Side-chain recognition between a minibinder and a nitroreductase

The target is a nitroreductase: MAVVDSPVGWVNKHIRNYIESDGAKGHEWRSGVYTLLLTTIGRKSGQPRRTALIYQPYGDAYVIVASYGGSPDHPAWYKNLEANPTVDVQVGADEFTATARTTSGDERAELWKLMNEVWPDYEGYQKKTDREIPVVVLDRV

The starting binder has 90 residues: NLFDADYYNEKELEILTHAIAVVAEKYGFSEEQLDELFFLLQQGAYGDILKYFEREFSEETKKAALRLYREFKKDYEKTGKVVSFFGEDD

Modelled complex:
């Protein structure tokens, strides 16, 4: 069961269109900016929760950022994958299970730069918060 | 300017942009406009949403969003919680 019970009904349309079109709608959001669908297990409910995120490829893996616009708190999907790192991913038409891992040190620094190439606003978000914004790698199982 | 992000603190921005999200479809936002709002909300880019909303939407829509913002702000002041754009905090 996905995160389709938003009180704002149109929010679910992007994800629905993505799924129904095998990513033909939604995979490229803007010219050069691509999104994936991430499904995590809700840490409180145990129910699957799905969202769409900007990504960059990293070998056979994918990189996402838990920026939450520079909020002092982590987004719910990040808290969920910390509790249960086995996640489901859809990239365009490609669906697979992944293990999520939070990067640190030099790897994080490299991937932070990679993500800022596609969404430069991440630098601004980091300045707004004392929280180190997680950079997460989704490794195919 | 009531749609200038500098007028609001971060919590007020979150509340206002959730109010914008609620009124968006009802007041005739196109699928392209809704897709833009979705990703800006997903990223927490609330200031960018205000710029987009000021530029793209009618005064009637802006008034509706501000009215709902005031209601949501009152609820936040009572409960300490903002209505989540993506459902429960889970």
């Amino acid at each position: 069961m996905a995160v389709v019970d938003s009180p704002v009904g149109w929010v679910n349309k992007h994800i629905r269109n993505y799924i129904e079109s095998d990513g033909a709608k939604g995979h490229e959001w803007r010219s050069g900016v691509y999104t994936l669908l991430l499904t995590t297990i809700g840490r409180k409910s145990g129910q699957p929760r799905r969202t769409a995120l900007i990504y960059q490829p990293y070998g056979d893996a994918y990189v996402i950022v838990a920026s939450y616009g520079g909020s002092p708190d982590h987004p719910a999907w990040y808290k969920n994958l910390e509790a249960n790192p086995t996640v489901d991913v859809q990239v365009g038409a490609d669906e697979f299970t992944a293990t999520a891992r939070t990067t640190s040190g030099d790897e994080r620094a490299e991937l932070w730069k990679l993500m800022n190439e596609v969404w430069p606003d991440y630098e601004g978000y980091q300045k707004k918060t004392d929280r180190e914004i997680p950079v997460v790698v989704l490794d195919r199982v | 300017n009531l749609f200038d992000a500098d007028y609001y603190n971060e919590k007020e921005l979150e509340i206002l942009t959730h109010a914008i999200a609620v009124v968006a479809e009802k007041y005739g936002f196109s699928e392209e406009q809704l897709d833009e709002l979705f990703f800006l909300l997903q990223q927490g880019a609330y200031g960018d949403i205000l710029k987009y909303f000021e530029r793209e939407f009618s005064e009637e829509t802006k008034k509706a969003a501000l009215r709902l913002y005031r209601e949501f702000k009152k609820d936040y002041e009572k409960t300490g919680k903002v209505v989540s754009f993506f459902g429960e905090d889970d």

The binder's first two helices gather around target W10, a helical tryptophan. Helix 2 also reaches target W29 and the strand bearing T51 and A52, while the binder's acidic tail lies by target R43, K44 and R49. All structures and changes in binding described here are computed, not measured. Each variant is compared with its parent, the best binder so far.

D90H lowers predicted affinity for the target. The binder's terminal aspartate forms a salt bridge with target R49 and hydrogen bonds to the backbone of target R43, K44 and S45. With histidine, no reliable pose emerges, probably because this site prefers a negative side chain.

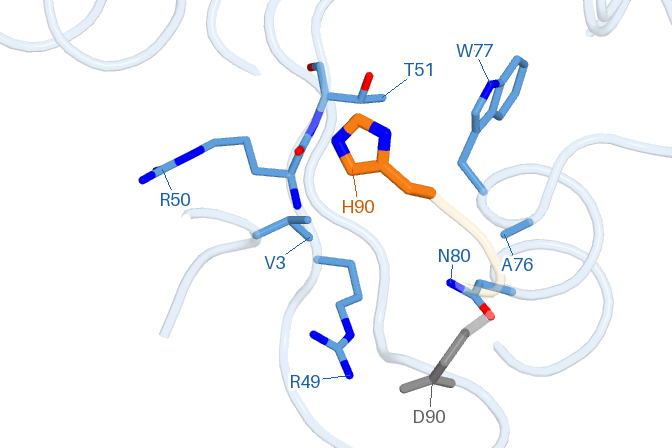
D90H laid onto the parent's pose near target R49 and N80, with the old side chain gray, the new one orange and target residues blue. These views use one predicted model apiece and draw its polar contacts as dashes; some don't hold up in repeat predictions, and the text doesn't count them.

With L34S/E36N/D89P/D90Y, the binder's modelled hold loosens. The changes remove a leucine resting on target W10, the salt-bridge partners of target R30 and R49, and another tail aspartate. The binder's placement becomes uncertain, and the individual effects cannot be separated.

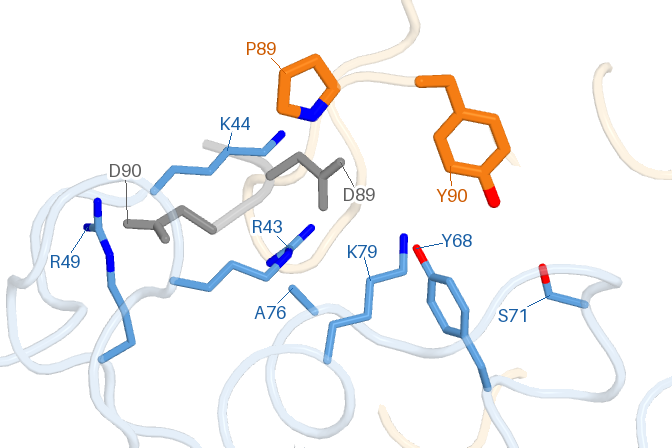
D90Y and D89P laid onto the parent's pose, near target R43, K44 and R49.

For A21G/L37F/F39I/Q42P, the predicted outcome is a loss of affinity. In the parent, binder A21 and L37 meet target W10, F39 meets target W29, and Q42 hydrogen bonds to target T51. Glycine and proline may destabilize the helices presenting these contacts, though there is no dependable pose to confirm it.

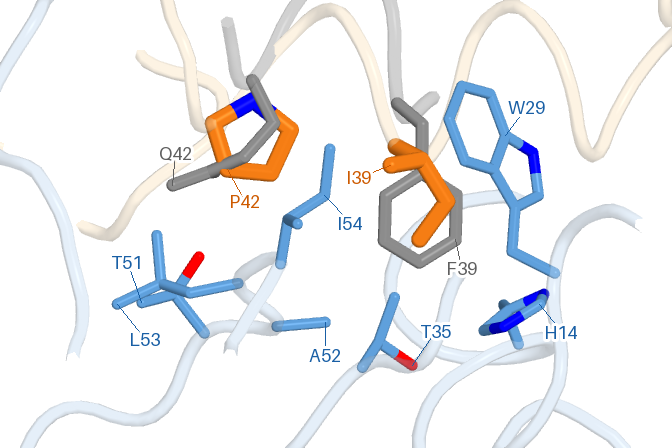
F39I and Q42P, with target H14, W29, T51 and L53.

When D90Q is introduced, predicted binding weakens. Glutamine can still form hydrogen bonds but offers target R49 no charge, and the binder again has no well-defined position. Together with D90H, this suggests that the tail depends on the side-chain carboxylate.

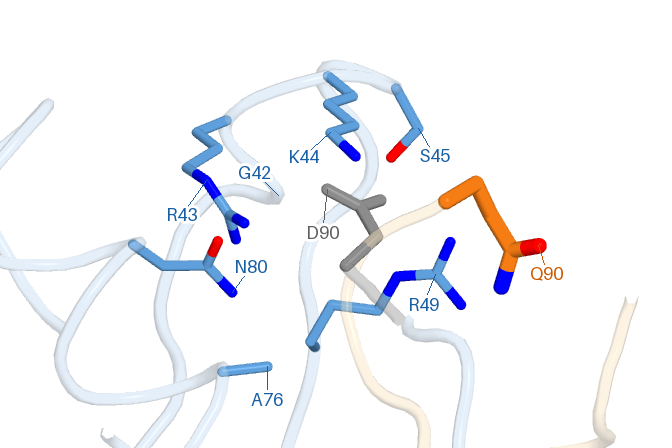
D90Q beside target R43, K44, S45 and R49.

V22I/E25R/L37I/F39M leaves predicted affinity about the same, and the parent is kept. Binder R25 still lies against target W10, M39 stays on target H14 and W29, and position 22 remains without a steady partner. The pose shifts, and binder I37 and L41 lose touch with W10. The contacts do not explain why this costs so little.

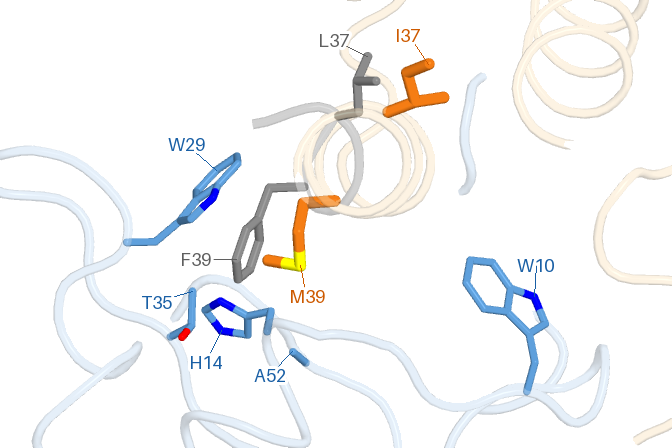
F39M and L37I, with target W10, H14, W29 and A52.

With E25M, the computed hold on the target loosens. Binder E25, in helix 1, lies against target W10, and methionine yields no trustworthy pose. Since arginine is tolerated in the previous variant, the position may prefer a long side chain with a polar end.

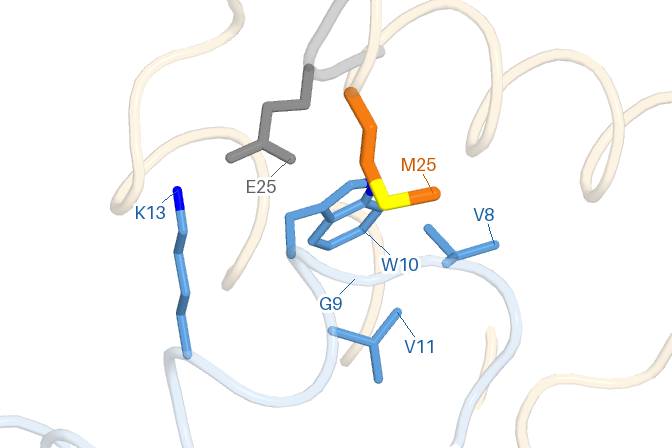
E25M laid onto the parent's pose, near target G9, W10 and K13.

The prediction for E31R/D35E/F38M/L41S is a loss of affinity. In the parent's helix 2, E31 grazes target K13, D35 hydrogen bonds to target W29, and F38 and L41 press against target W10. Losing the ring and the leucine plausibly erodes this nonpolar face, but the variant cannot be placed with confidence.

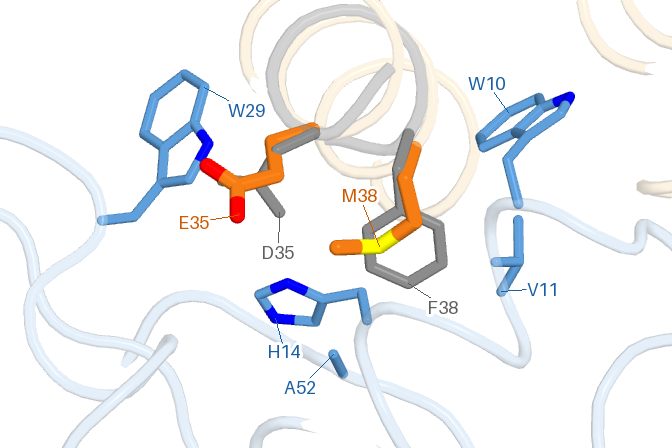
F38M and D35E, with target W10, V11, H14 and W29.

Introducing E25P/L34R/F38Y/D90K weakens predicted binding. Three binder residues touching target W10 are replaced, one by a proline within helix 1, and the partner of target R49 becomes positive. No clear pose results; charge repulsion and helix distortion are both plausible causes.

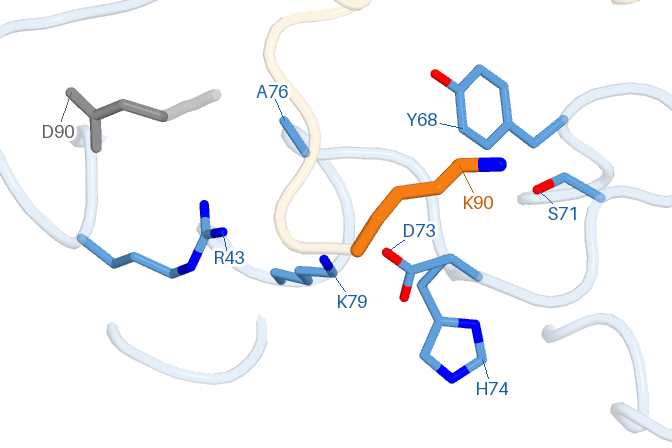
D90K laid onto the parent's pose, near target R43, Y68 and K79.

Q42T greatly improves predicted affinity and becomes the parent. Glutamine in helix 2 hydrogen bonds to target T51 and touches L53, whereas threonine sits against target A52 and bonds to its backbone. The shorter side chain may let the helix settle closer, consistent with new contacts from binder F38 to target I15 and from the backbone of binder D35 to target W29.

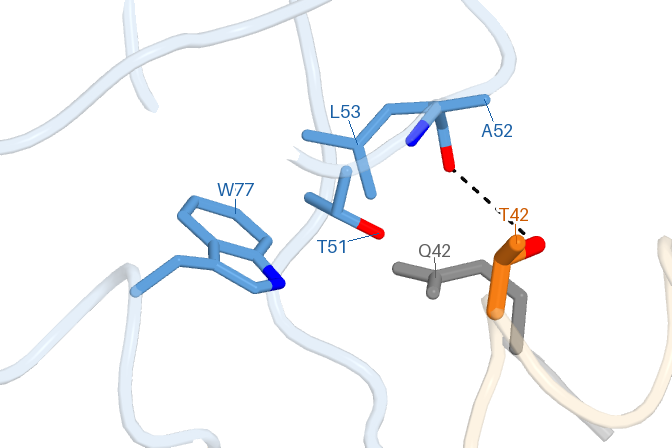
Q42T beside target T51, A52 and L53.

With L37A, the modelled hold loosens sharply. The helix 2 leucine lies against target W10, and trimming it leaves no convincing pose. Alanine is probably too small to support the packing there, although the earlier tolerance of isoleucine suggests that bulk may matter more than the direct contact.

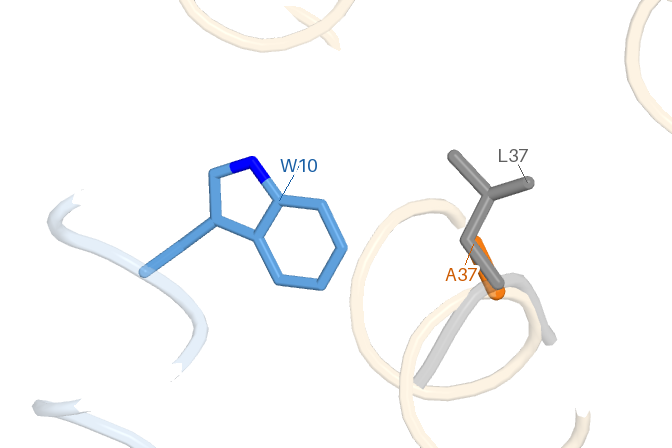
L37A beside target W10.

For E14R, the predicted outcome is a gain of affinity, and the change is carried forward. Neither residue at this helix 1 position touches the target steadily, and binder A24 loses its contact with target W10. The contacts do not account for the gain.

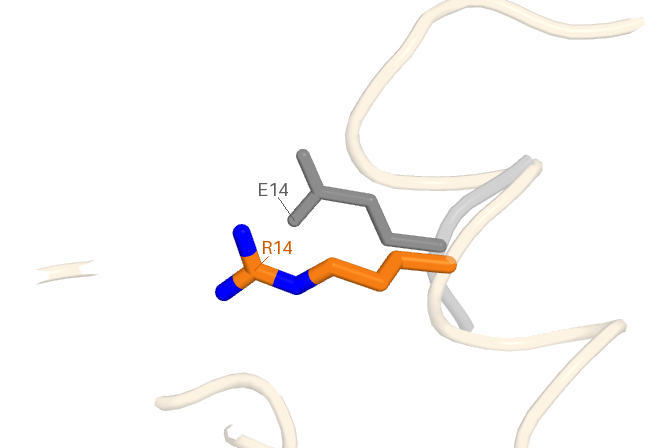
E14R, with no target residue near enough to be drawn.

When F38M/F39Y enters the parent, predicted binding weakens. Binder M38 keeps target W10, V11 and H14 but loses I15 and A52. Binder F39 by now lies among target W29, I54 and W119, of which tyrosine retains only W29. Either change may fit this nonpolar surface less well, and new contacts elsewhere do not compensate.

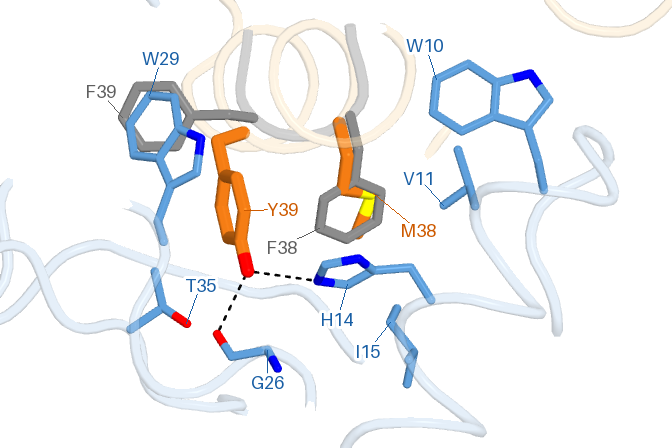
F38M and F39Y, with target W10, H14, I15 and W29.

K26E/F39I improves predicted affinity, and both changes are kept. Isoleucine meets the same target W29, I54 and W119, so an aromatic ring appears unnecessary, while binder position 26 has no steady contact before or after. Binder Q43 gains contacts with target I54 and S67, although T42 loses its hydrogen bond. Neither change can be credited alone.

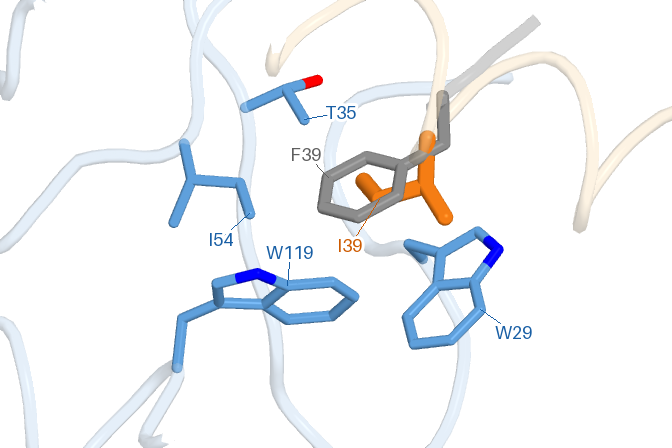
F39I among target W29, T35, I54 and W119.

With L37F/T42W, the computed hold becomes much looser. Binder F37 still meets target W10, and W42 spreads from target A52 onto I15, R50 and T51. However, binder I39 loses target W119, L41 loses target W10, and Q43 loses target I54, suggesting that the added bulk unseats helix 2.

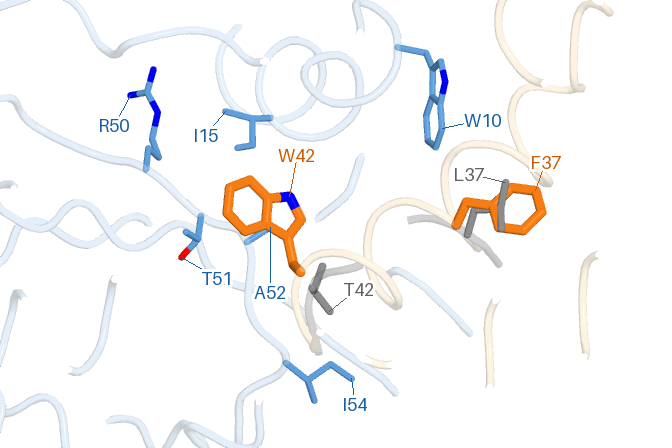
T42W and L37F, with target W10, I15, R50 and A52.

The prediction for E10P/T17V/L34K/E54D is a gain of affinity, making this variant the parent. Binder K34 rests on target W10 as leucine does, presumably through its hydrocarbon stem, and binder F29 joins it. Position 10 gives up a faint contact with target S71 and P72, while 17 and 54 still lack steady partners. The source of the gain is unresolved.

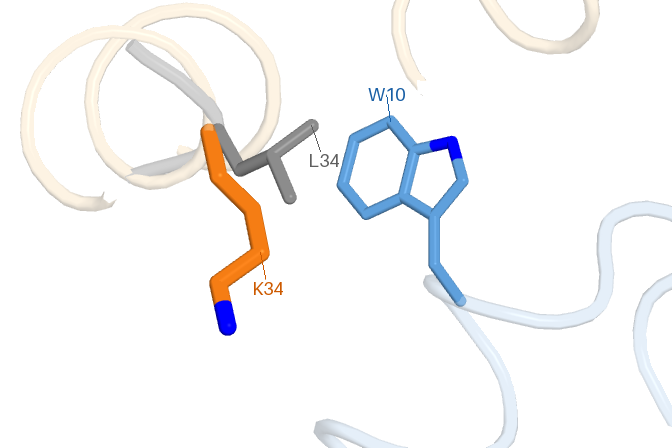
L34K beside target W10.

When E36P/I39V/D48H/F86I is introduced, predicted binding weakens greatly. Binder H48 replaces a like-charge approach to target D121 with a hydrogen bond, but P36 forfeits the salt bridge to target R30, V39 loses target W119, and I86 leaves target V11 and T51 for S6. Binder F29, L37 and F38 all part from target W10, perhaps because proline distorts helix 2.

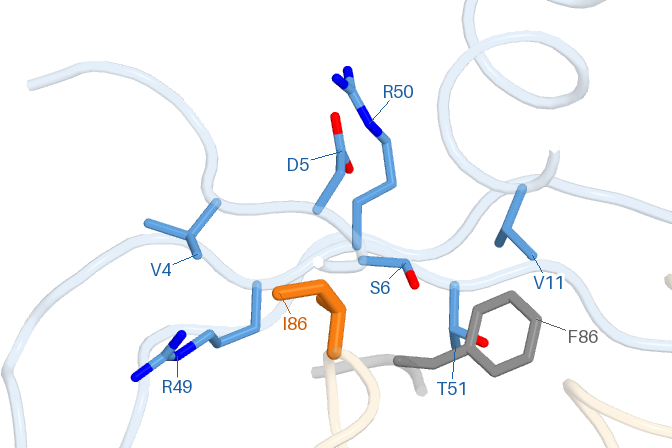
F86I, with target S6, V11 and T51.

The best design carries E10P/E14R/T17V/K26E/L34K/F39I/Q42T/E54D and is predicted, with a confidently modelled interface, to bind far better than the start: NLFDADYYNPKELRILVHAIAVVAEEYGFSEEQKDELFILLTQGAYGDILKYFDREFSEETKKAALRLYREFKKDYEKTGKVVSFFGEDD

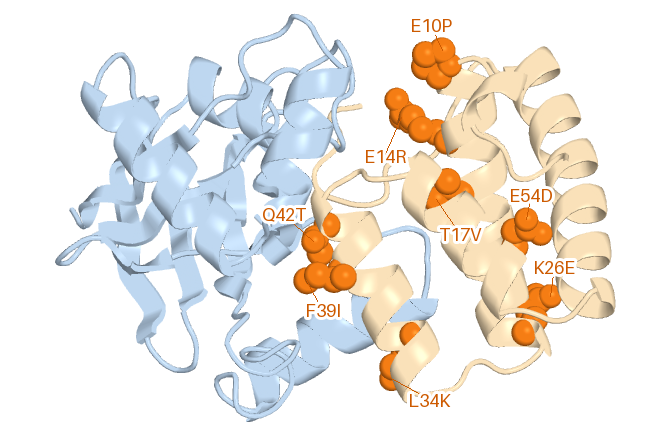
The final complex, with the target pale blue, the binder pale orange and side chains that differ from the start as orange spheres.

The predictions favor a binder that surrounds target W10 with hydrocarbon, supplied by L37, F38 and L41, with long polar residues acceptable at binder positions 25 and 34. They favor a nonpolar side chain such as isoleucine at 39, facing target W29, I54 and W119, and a compact threonine at 42 against target A52, the clearest single gain. Aspartate is preferred at 90, opposite target R49. The best design also retains the salt bridge from E36 to target R30 and backbone bonds from Q43 to target Y68 and G69, though neither is tested alone.

The predictions argue against removing the charge at binder position 90, shrinking 37 to alanine or placing methionine at 25. Less certainly, since the evidence comes from combined changes, they disfavor tryptophan at 42, replacement of F38 and proline within helix 2.